The target was a putative phosphoribosyltransferase from Dehalococcoides: MKLLHQSLKDTLLDLVFPQQCLVCSKEGKLFCAQCSDSLSYITPPVCTLCGHHTGDDGVCPQCMSGKIHLDGLRSVFNFEGGIAQAIYALKYHNLRSVAPLLGTFLADYLKQNPIPADIVVPVPIHHSRLKYRGYNQSLLLARELCLHTGLKLDEHWLERSLSSAPQARAKSRTERLENVKNAFIFKYPTTTTPRVIIIDDVATTGATLNACAATLKEAGALSVWGLTIARER

The starting binder was a nanobody: EVQLLESGGGEVQPGGSLRLSCAASGFTLSDYFTHWYRQAPGKQREWVSTITRKGFLIYAESVKGRFTISRDNAKNTLYLQMSSLRAEDTAVYYCARFDDDEGGERVWGQGTLVTVKP

Structure prediction before any mutation:
């Protein structure tokens, strides 16, 4: 009963959410033509590993000094302006109608910047956030991407463990890796070593994507790339 | 020690205004994403507004145009200016420090009660 009432309320909010531009509030579209032209795309050259804009195509000094399990991370936009508003609308307002728009950006990005992949996997949402929010926003984005590209989606390949030893309490590298391994289930479908794209809405440090990549690599993934709508500069 | 302390809550008539403050100690506000959340009686805690490290402002649709988040770096204080208050805005308001992408500790204040009376 309570879940049905919330689902109806969410549907009604999506229906009445103003056809207003998330940048300028002009009625019509979620991004009007003028504001769409001003979106802050991340442009090449970018760091091979983290996808920050750089002066060349190499690996940035920060990534050269760190332990990176991702084969690469790419983001369509800088996390600012209307893109930040749209991501938070999806995250906190149950404005699910934003997901098809954002998924189109991911699909267009892959068309322009192909990443070889067999399977798309969303970053798992924490149980408490799923209970609170009612959906996994990264799953919504991954679904939209797969709909437009024809790539296969696996919703269940990564799962968060129940409140096992929190990462903040882990005192050793080995214990941290064991906690991450115990948090995820990896199964080979009909292939041996899949190439994986992990989808998330925003990357700030990349730590969550890197942890997912470590788990998938330990489970035998051939390559793991992250793809997000936005990243913090 | 890292702490957040909210103040400025109280009773107000519909259409009225309040300014909430959140004094931070033990860290610099501008090094983190900082947030306002609220929890109405019998409901889950819900997000209200965020200010990013670089100062971009993000609002829940229900408060956009009525609430303004701001930060005073000299006072290390986060603010929520609320106007055009409605009965639906009655809640305990919390400030918080965390980034969604980091596995770091989420830091919450104790909350300050805002009551909008008919």
């Amino acid at each position: 009963m309570k879940l049905l009432h919330q689902s109806l309320k969410d549907t009604l909010l999506d229906l009445v959410f103003p056809q207003q531009c998330l940048v300028c509030s002009k009625e019509g579209k979620l991004f009007c033509a003028q504001c769409s032209d001003s979106l802050s795309y991340i442009t090449p050259p970018v760091c091979t590993l983290c996808g920050h804009h750089t002066g060349d195509d190499g690996v940035c000094p920060q990534c050269m000094s760190g332990k990176i399990h991702l084969d690469g991370l790419r983001s369509v936009f800088n996390f600012e302006g209307g893109i930040a508003q749209a991501i938070y609308a999806l995250k906190y307002h149950n404005l699910r109608s934003v997901a098809p728009l954002l998924g189109t950006f991911l699909a267009d990005y892959l068309k322009q910047n192909p990443i070889p992949a067999d399977i798309v996997v969303p970053v798992p949402i924490h149980h408490s956030r799923l209970k609170y929010r009612g959906y996994n926003q990264s799953l919504l984005l991954a679904r939209e991407l797969c709909l437009h590209t024809g790539l296969k989606l696996d919703e269940h390949w990564l799962e968060r463990s129940l409140s096992s030893a929190p990462q903040a309490r882990a005192k050793s590298r080995t214990e941290r890796l064991e906690n991450v391994k115990n948090a995820f289930i990896f199964k080979y479908p009909t292939t041996t070593t899949p190439r994986v794209i992990i989808i998330d809405d925003v990357a700030t440090t990349g730590a969550t994507l890197n942890a997912c990549a470590a788990t998938l690599k330990e489970a035998g993934a051939l390559s793991v790339w992250g793809l997000t709508i936005a990243r913090e500069r | 020690e890292v702490q957040l302390l909210e103040s400025g809550g109280g009773e107000v008539q519909p259409g009225g205004s309040l300014r909430l403050s959140c004094a931070a100690s033990g860290f610099t506000l501008s090094d983190y994403f900082t947030h306002w959340y609220r929890q109405a009686p019998g409901k889950q805690r819900e997000w209200v507004s965020t200010i990013t490290r670089k100062g971009f402002l993000i609002y829940a649709e229900s408060v956009k145009g009525r609430f303004t988040i701001s930060r005073d770096n000299a006072k290390n204080t986060l603010y929520l200016q609320m106007s055009s208050l409605r009965a639906e805005d009655t809640a305990v308001y919390y400030c918080a420090r965390f980034d969604d992408d980091e596995g770091g500790e989420r830091v919450w204040g104790q909350g300050t009660l805002v009551t909008v009376k008919p």

The site combined an aromatic patch (Phe79, Tyr88, Tyr92), the acidic Glu232 and basic residues including Lys91 and Arg129. Nanobody Phe33, Trp47, Thr50 and Ile58 covered the patch. Numbering is sequential along each chain; mutated residues are the nanobody's, and their contact partners the target's. All structures and binding effects here were computed, not measured.

The first variant, with isoleucine, alanine and phenylalanine in place of Leu29, Asp31 and Lys54, seemed in the model to bind far less strongly than the starting baseline. Neither CDR1 position had made steady contact, and Lys54 in CDR2 had lain near the like-charged Arg233. No reliable pose emerged to explain the loss.

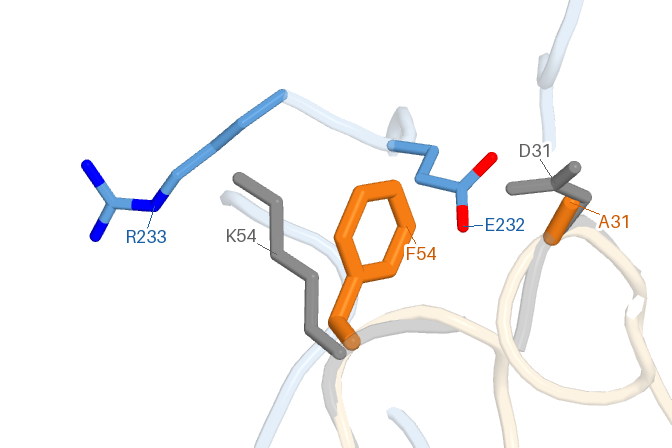
Phe54 and Ala31 overlaid on the earlier pose near target Glu232 and Arg233, with old side chains gray, new ones orange and target residues blue. Here and below, any dashes link polar atoms that lie close in one sampled model; the text goes by what most predictions agree on, which may be fewer bonds.

With phenylalanine and tryptophan in place of CDR3's Asp100 and Arg106, predicted affinity was sharply down. Asp100 had rested against Lys91, and Arg106 near Arg129. The variant could not be placed with confidence.

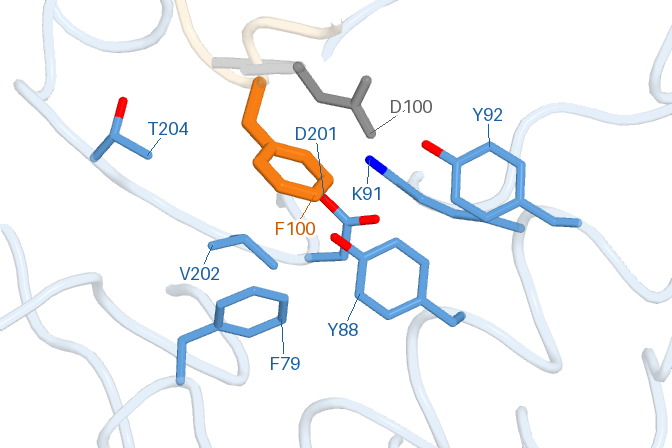
Phenylalanine in place of Asp100, with target Tyr88, Lys91 and Tyr92.

With tryptophans in place of Phe33 and Phe56 and isoleucine in place of Asp101, modelled binding was far worse. The phenylalanines had touched Phe79, Glu232 and Glu80, while Asp101 had hydrogen-bonded to Thr204 and Thr205, as an isoleucine side chain cannot. Without a dependable pose, the cause remained uncertain.

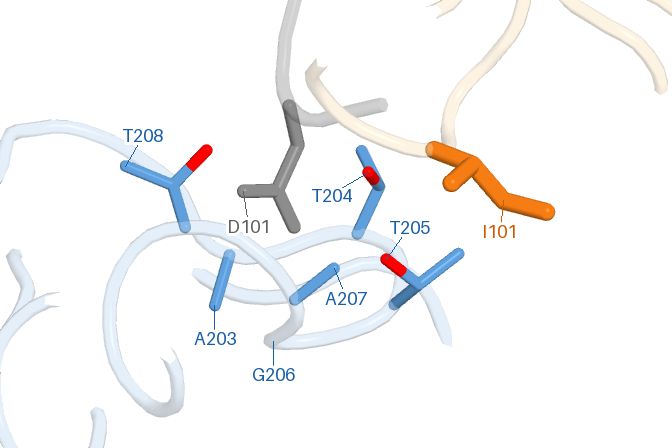
Isoleucine in place of Asp101, overlaid on the earlier pose near target Thr204 and Thr205.

If phenylalanine stood in place of Tyr32 and glutamates in place of Phe98 and Asp100, binding was expected to be better. The pose shifted: Phe32 met Ser172, and Glu98 formed a salt bridge with Arg129, both from positions previously without steady contact. Glu100 only grazed the target. Charge pairing plausibly helped, and all three mutations entered the baseline.

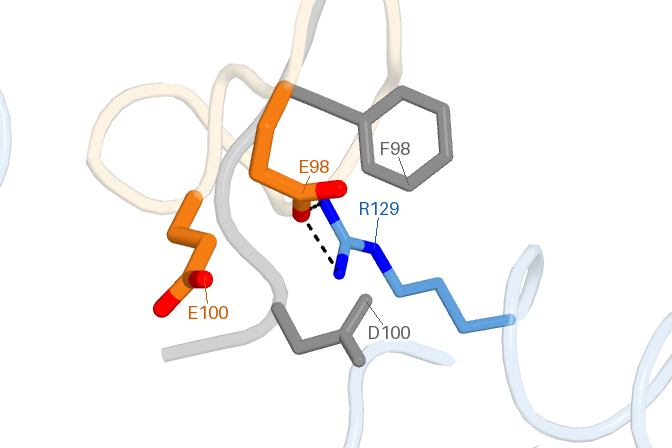
Glutamates in place of Phe98 and Asp100 near target Arg129, with the old binder overlaid on the new pose.

The variant with threonine in place of Arg53 and aspartate in place of Glu102 appeared to bind more strongly in the model, and became the baseline. Thr53 exchanged a salt bridge with Glu232 for hydrogen bonds and removed a positive charge beside Arg173. Unlike the unengaged glutamate, Asp102 formed salt bridges with Lys91, Arg129 and Arg133, despite nearby target Asp201. Either mutation could explain the gain.

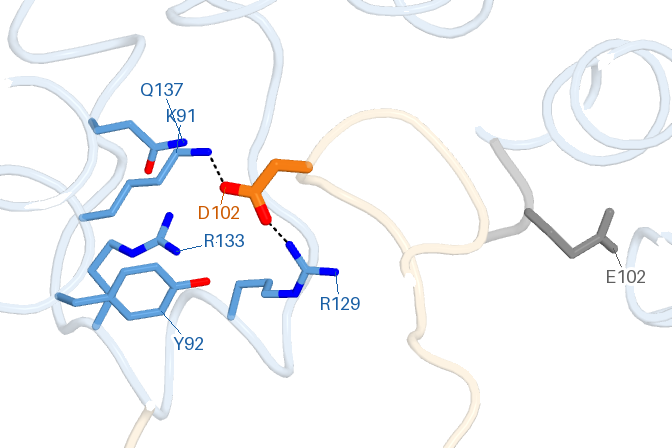
Aspartate in place of Glu102, with target Lys91, Arg129 and Arg133.

For tyrosine in place of Phe33 and proline in place of Asp102, predicted affinity fell steeply. Tyr33 added a hydrogen bond to Glu232 but left Thr204. Uncharged Pro102 traded the salt bridges for a backbone hydrogen bond to Arg160, probably a poor exchange.

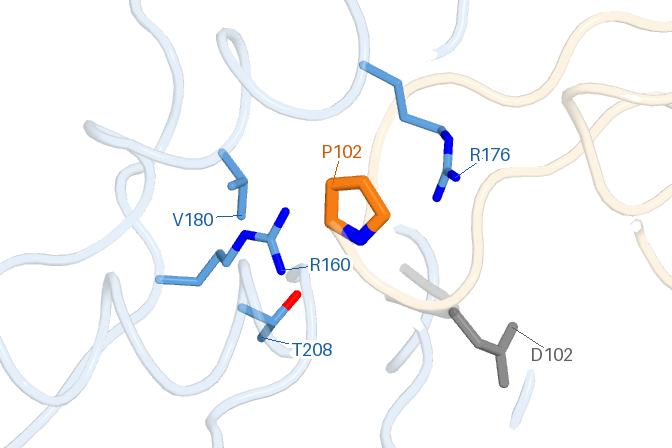
Proline in place of Asp102, with target Arg160 and Arg176.

With aspartate in place of Phe32 and glutamine in place of Glu105, computed binding was essentially unaffected, and the baseline stood. A salt bridge from Asp32 to Arg176 may have offset the ring's lost packing against Lys171, Ser172 and Arg176. Position 105 remained peripheral.

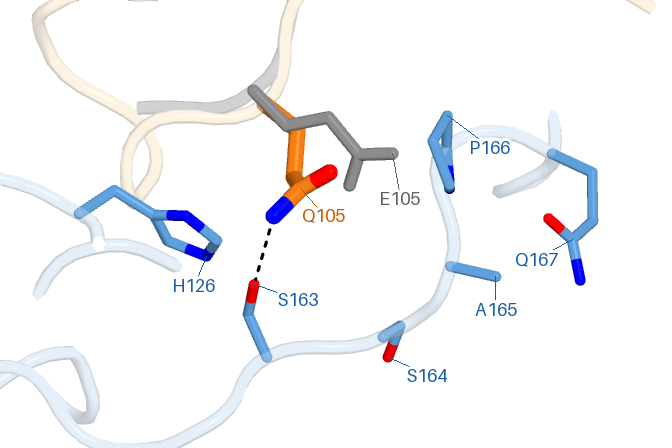
Glutamine in place of Glu105, with target Ala165 and Pro166.

If CDR1 carried phenylalanine in place of Gly26 and leucine in place of Phe33, binding was predicted to be poorer. Position 26 only brushed Lys171 either way. Leu33 kept Phe79 and Glu232 but lost Thr204, suggesting that it filled the space less well; the Glu98 salt bridge also disappeared.

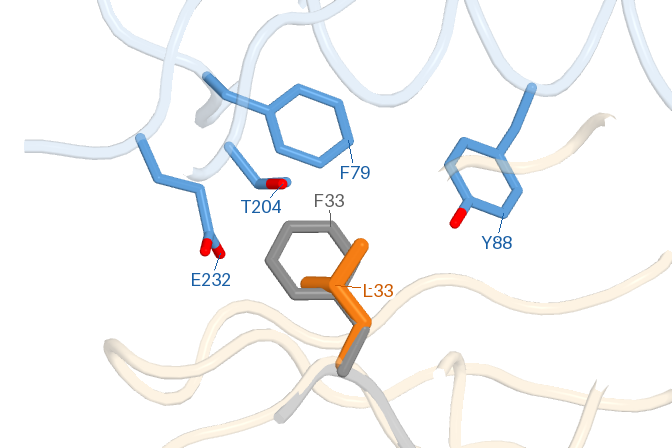
Leucine in place of Phe33, with target Phe79, Thr204 and Glu232.

Tyrosine, isoleucine and glycine in place of Phe27, Glu98 and Asp99 seemed to weaken modelled binding. Tyr27 still lay against Lys171, and position 99 remained marginal. Ile98 could not pair with Arg129, a plausible cost alongside Asp101's lost hydrogen bonds to Thr204.

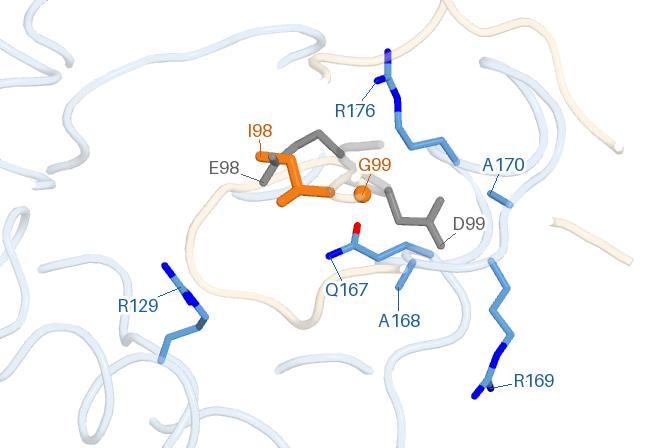
Isoleucine and glycine in place of Glu98 and Asp99, with target Arg129 and Arg176.

With valine in place of Ile58 and histidine in place of Gly104, predicted affinity was far lower. The shorter valine touched Gln85 and Tyr88 but no longer reached Phe79. His104 engaged Gln167 and Arg169, giving up glycine's backbone hydrogen bond to Arg129. Either loss may have mattered.

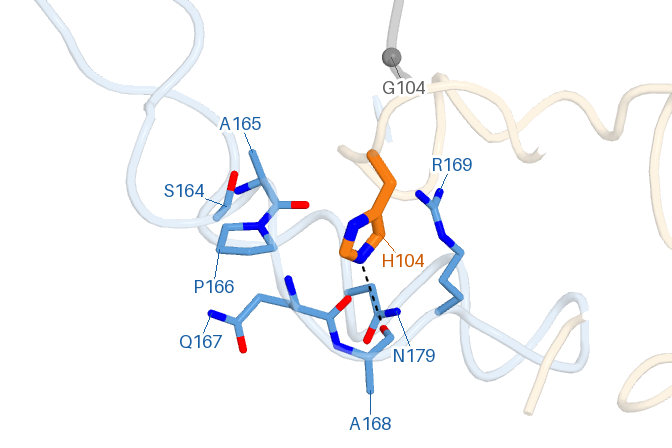
Histidine in place of Gly104, with target Gln167 and Arg169.

With methionine in place of Phe33 and arginine in place of Thr50, computed binding was much worse. Both original residues had lain on the aromatic patch, where a long, charged arginine might fit badly, though no trustworthy pose was available to check.

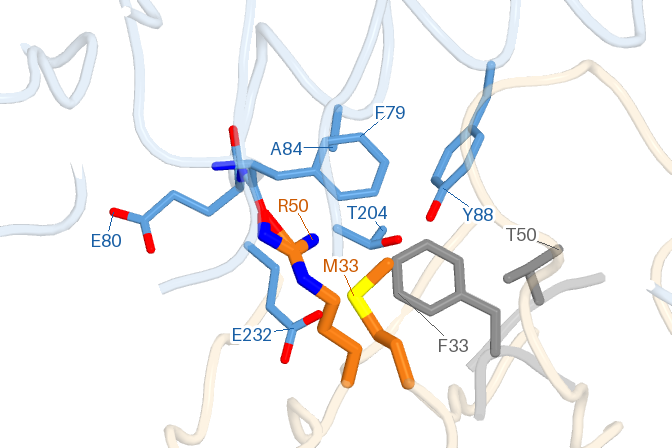
Methionine and arginine in place of Phe33 and Thr50, with target Phe79 and Tyr88.

If glutamine stood in place of Phe32 and tyrosine in place of Arg106, binding was expected to be poorer. Tyr106 lay against Arg129 and Tyr132 without arginine's charge conflict, but Gln32 scarcely reached Arg176. Lost CDR1 packing perhaps outweighed any relief.

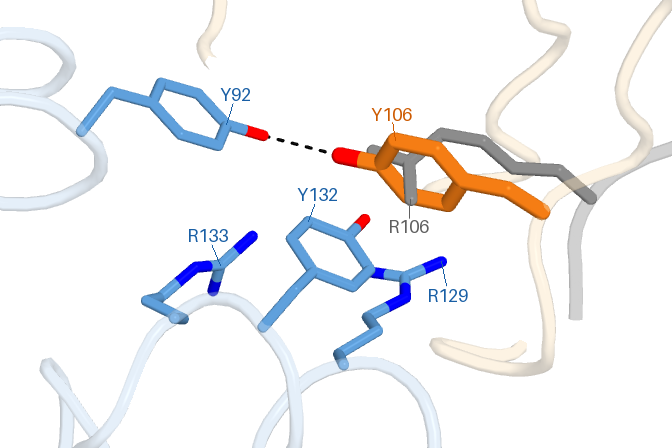
Tyrosine in place of Arg106, with target Arg129 and Tyr132.

The variant with tyrosines in place of Gly104 and Arg106 appeared to bind less strongly in the model. Tyr104 preserved the backbone bond to Arg129, and Tyr106 hydrogen-bonded to Tyr92. These contacts did not explain the decline, although CDR2 lost contacts with Glu232, Gly81 and Ala84.

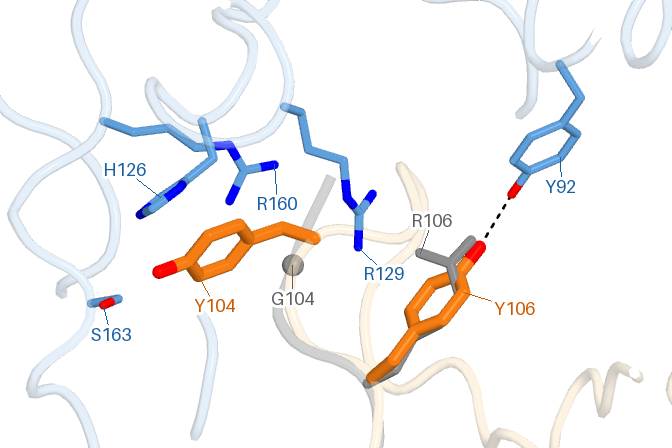
Tyrosines in place of Gly104 and Arg106, with target Tyr92 and Arg129.

For tryptophan, tyrosine and asparagine in place of Phe32, Thr52 and Phe56, predicted affinity dropped sharply. Trp32 kept Arg176, while Asn56 exchanged packing for a hydrogen bond to the Phe79 backbone. Tyr52 reached Tyr88, but positions 52 to 54 lost hydrogen bonds to Glu232, suggesting that its bulk displaced the loop.

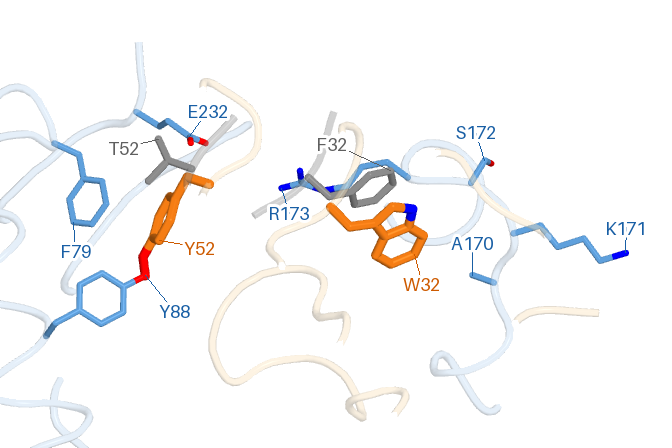
Tryptophan and tyrosine in place of Phe32 and Thr52, with target Tyr88, Ala170 and Glu232.

With serine in place of Thr52 and valine in place of Phe56, modelled binding was far better, and both joined the baseline. Ser52 retained the Phe79 contact and Glu232 hydrogen bond. Val56 kept Glu80 and exchanged Gly81 and Ala84 for Phe79, while the nanobody's Leu57 backbone bonded to Gln85. Smaller side chains may have seated CDR2 better, although CDR1 shed some contacts.

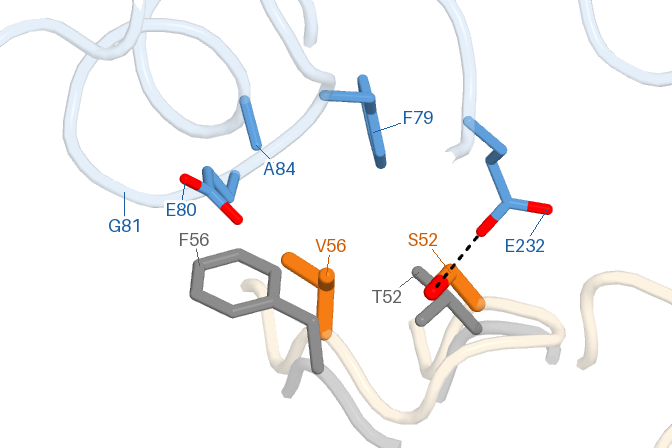
Serine and valine in place of Thr52 and Phe56, with target Phe79, Glu80 and Glu232.

If tyrosine stood in place of Thr53 and leucine in place of Ile58, binding was predicted to be poorer. Tyr53 gained packing but gave up the hydrogen bond to Glu232. Leu58 kept isoleucine's partners, yet neighbouring Leu57 lost its bond to Gln85. The missing polar contacts offered a likely explanation.

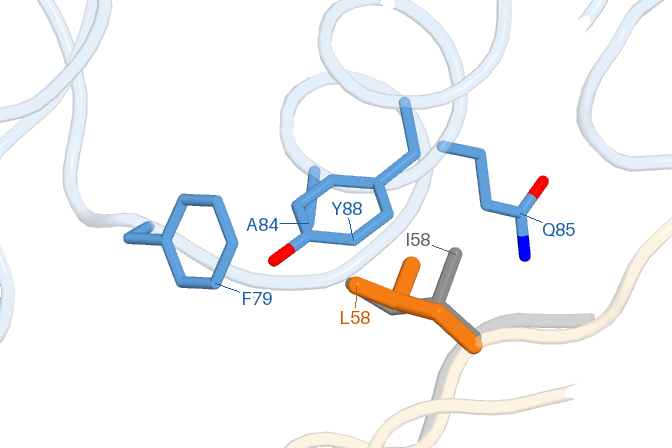
Leucine in place of Ile58, with target Phe79, Ala84, Gln85 and Tyr88.

Arginine in place of Thr50 with methionine in place of Glu105 seemed to weaken computed binding greatly. Arg50 left Tyr88 for a salt bridge with Glu232, and the previously peripheral position 105 met Tyr92. The pose shifted and Phe33 lost Phe79, so the new contacts apparently came at the expense of the existing fit.

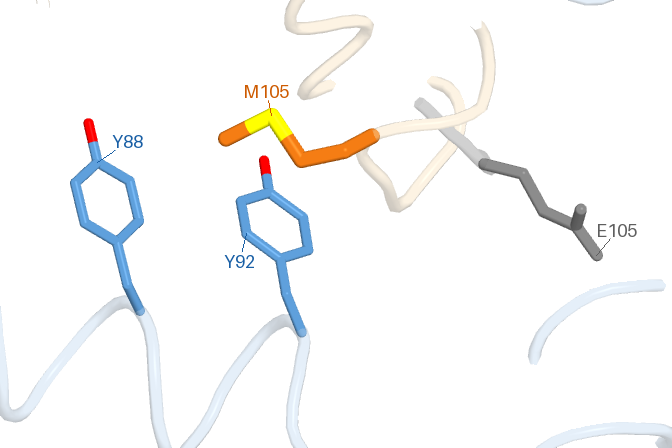
Methionine in place of Glu105, with target Tyr88 and Tyr92.

The best design, predicted to bind far better than the start, carried Phe32, Ser52, Thr53, Val56, Glu98, Glu100 and Asp102: EVQLLESGGGEVQPGGSLRLSCAASGFTLSDFFTHWYRQAPGKQREWVSTISTKGVLIYAESVKGRFTISRDNAKNTLYLQMSSLRAEDTAVYYCAREDEDDGGERVWGQGTLVTVKP

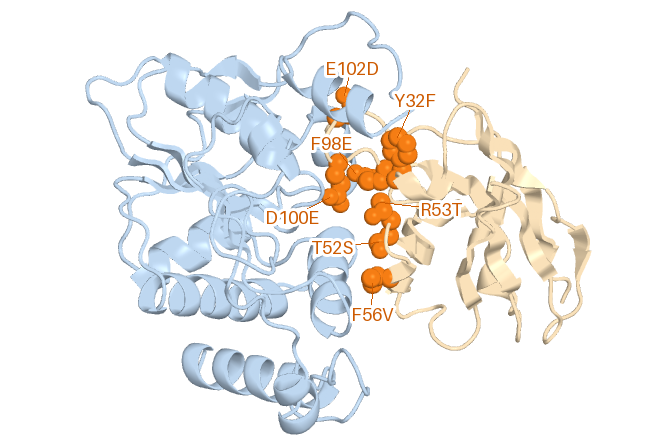
The final complex, with the target pale blue, the nanobody pale orange and mutated side chains as orange spheres.

The predictions favored covering the target's aromatic patch with aromatic nanobody residues at 33, 37 and 47 and compact, branched ones at 50, 56 and 58. They also favored small hydroxyl side chains at 52 and 53 for hydrogen bonding to target Glu232. Acidic residues at 98 and 102 appeared to suit the basic region around target Arg129, although their salt bridges were not steady features of the final model.

The predictions disfavored variants that replaced Phe33 or Ile58, put arginine at 50, removed the acids at 98 or 102, or introduced rings at 52, 53, 104 or 106. Because every mutation came with others, each preference remained an inference. Overall, the models favored a close CDR2 fit with its hydrogen bonds intact over added bulk.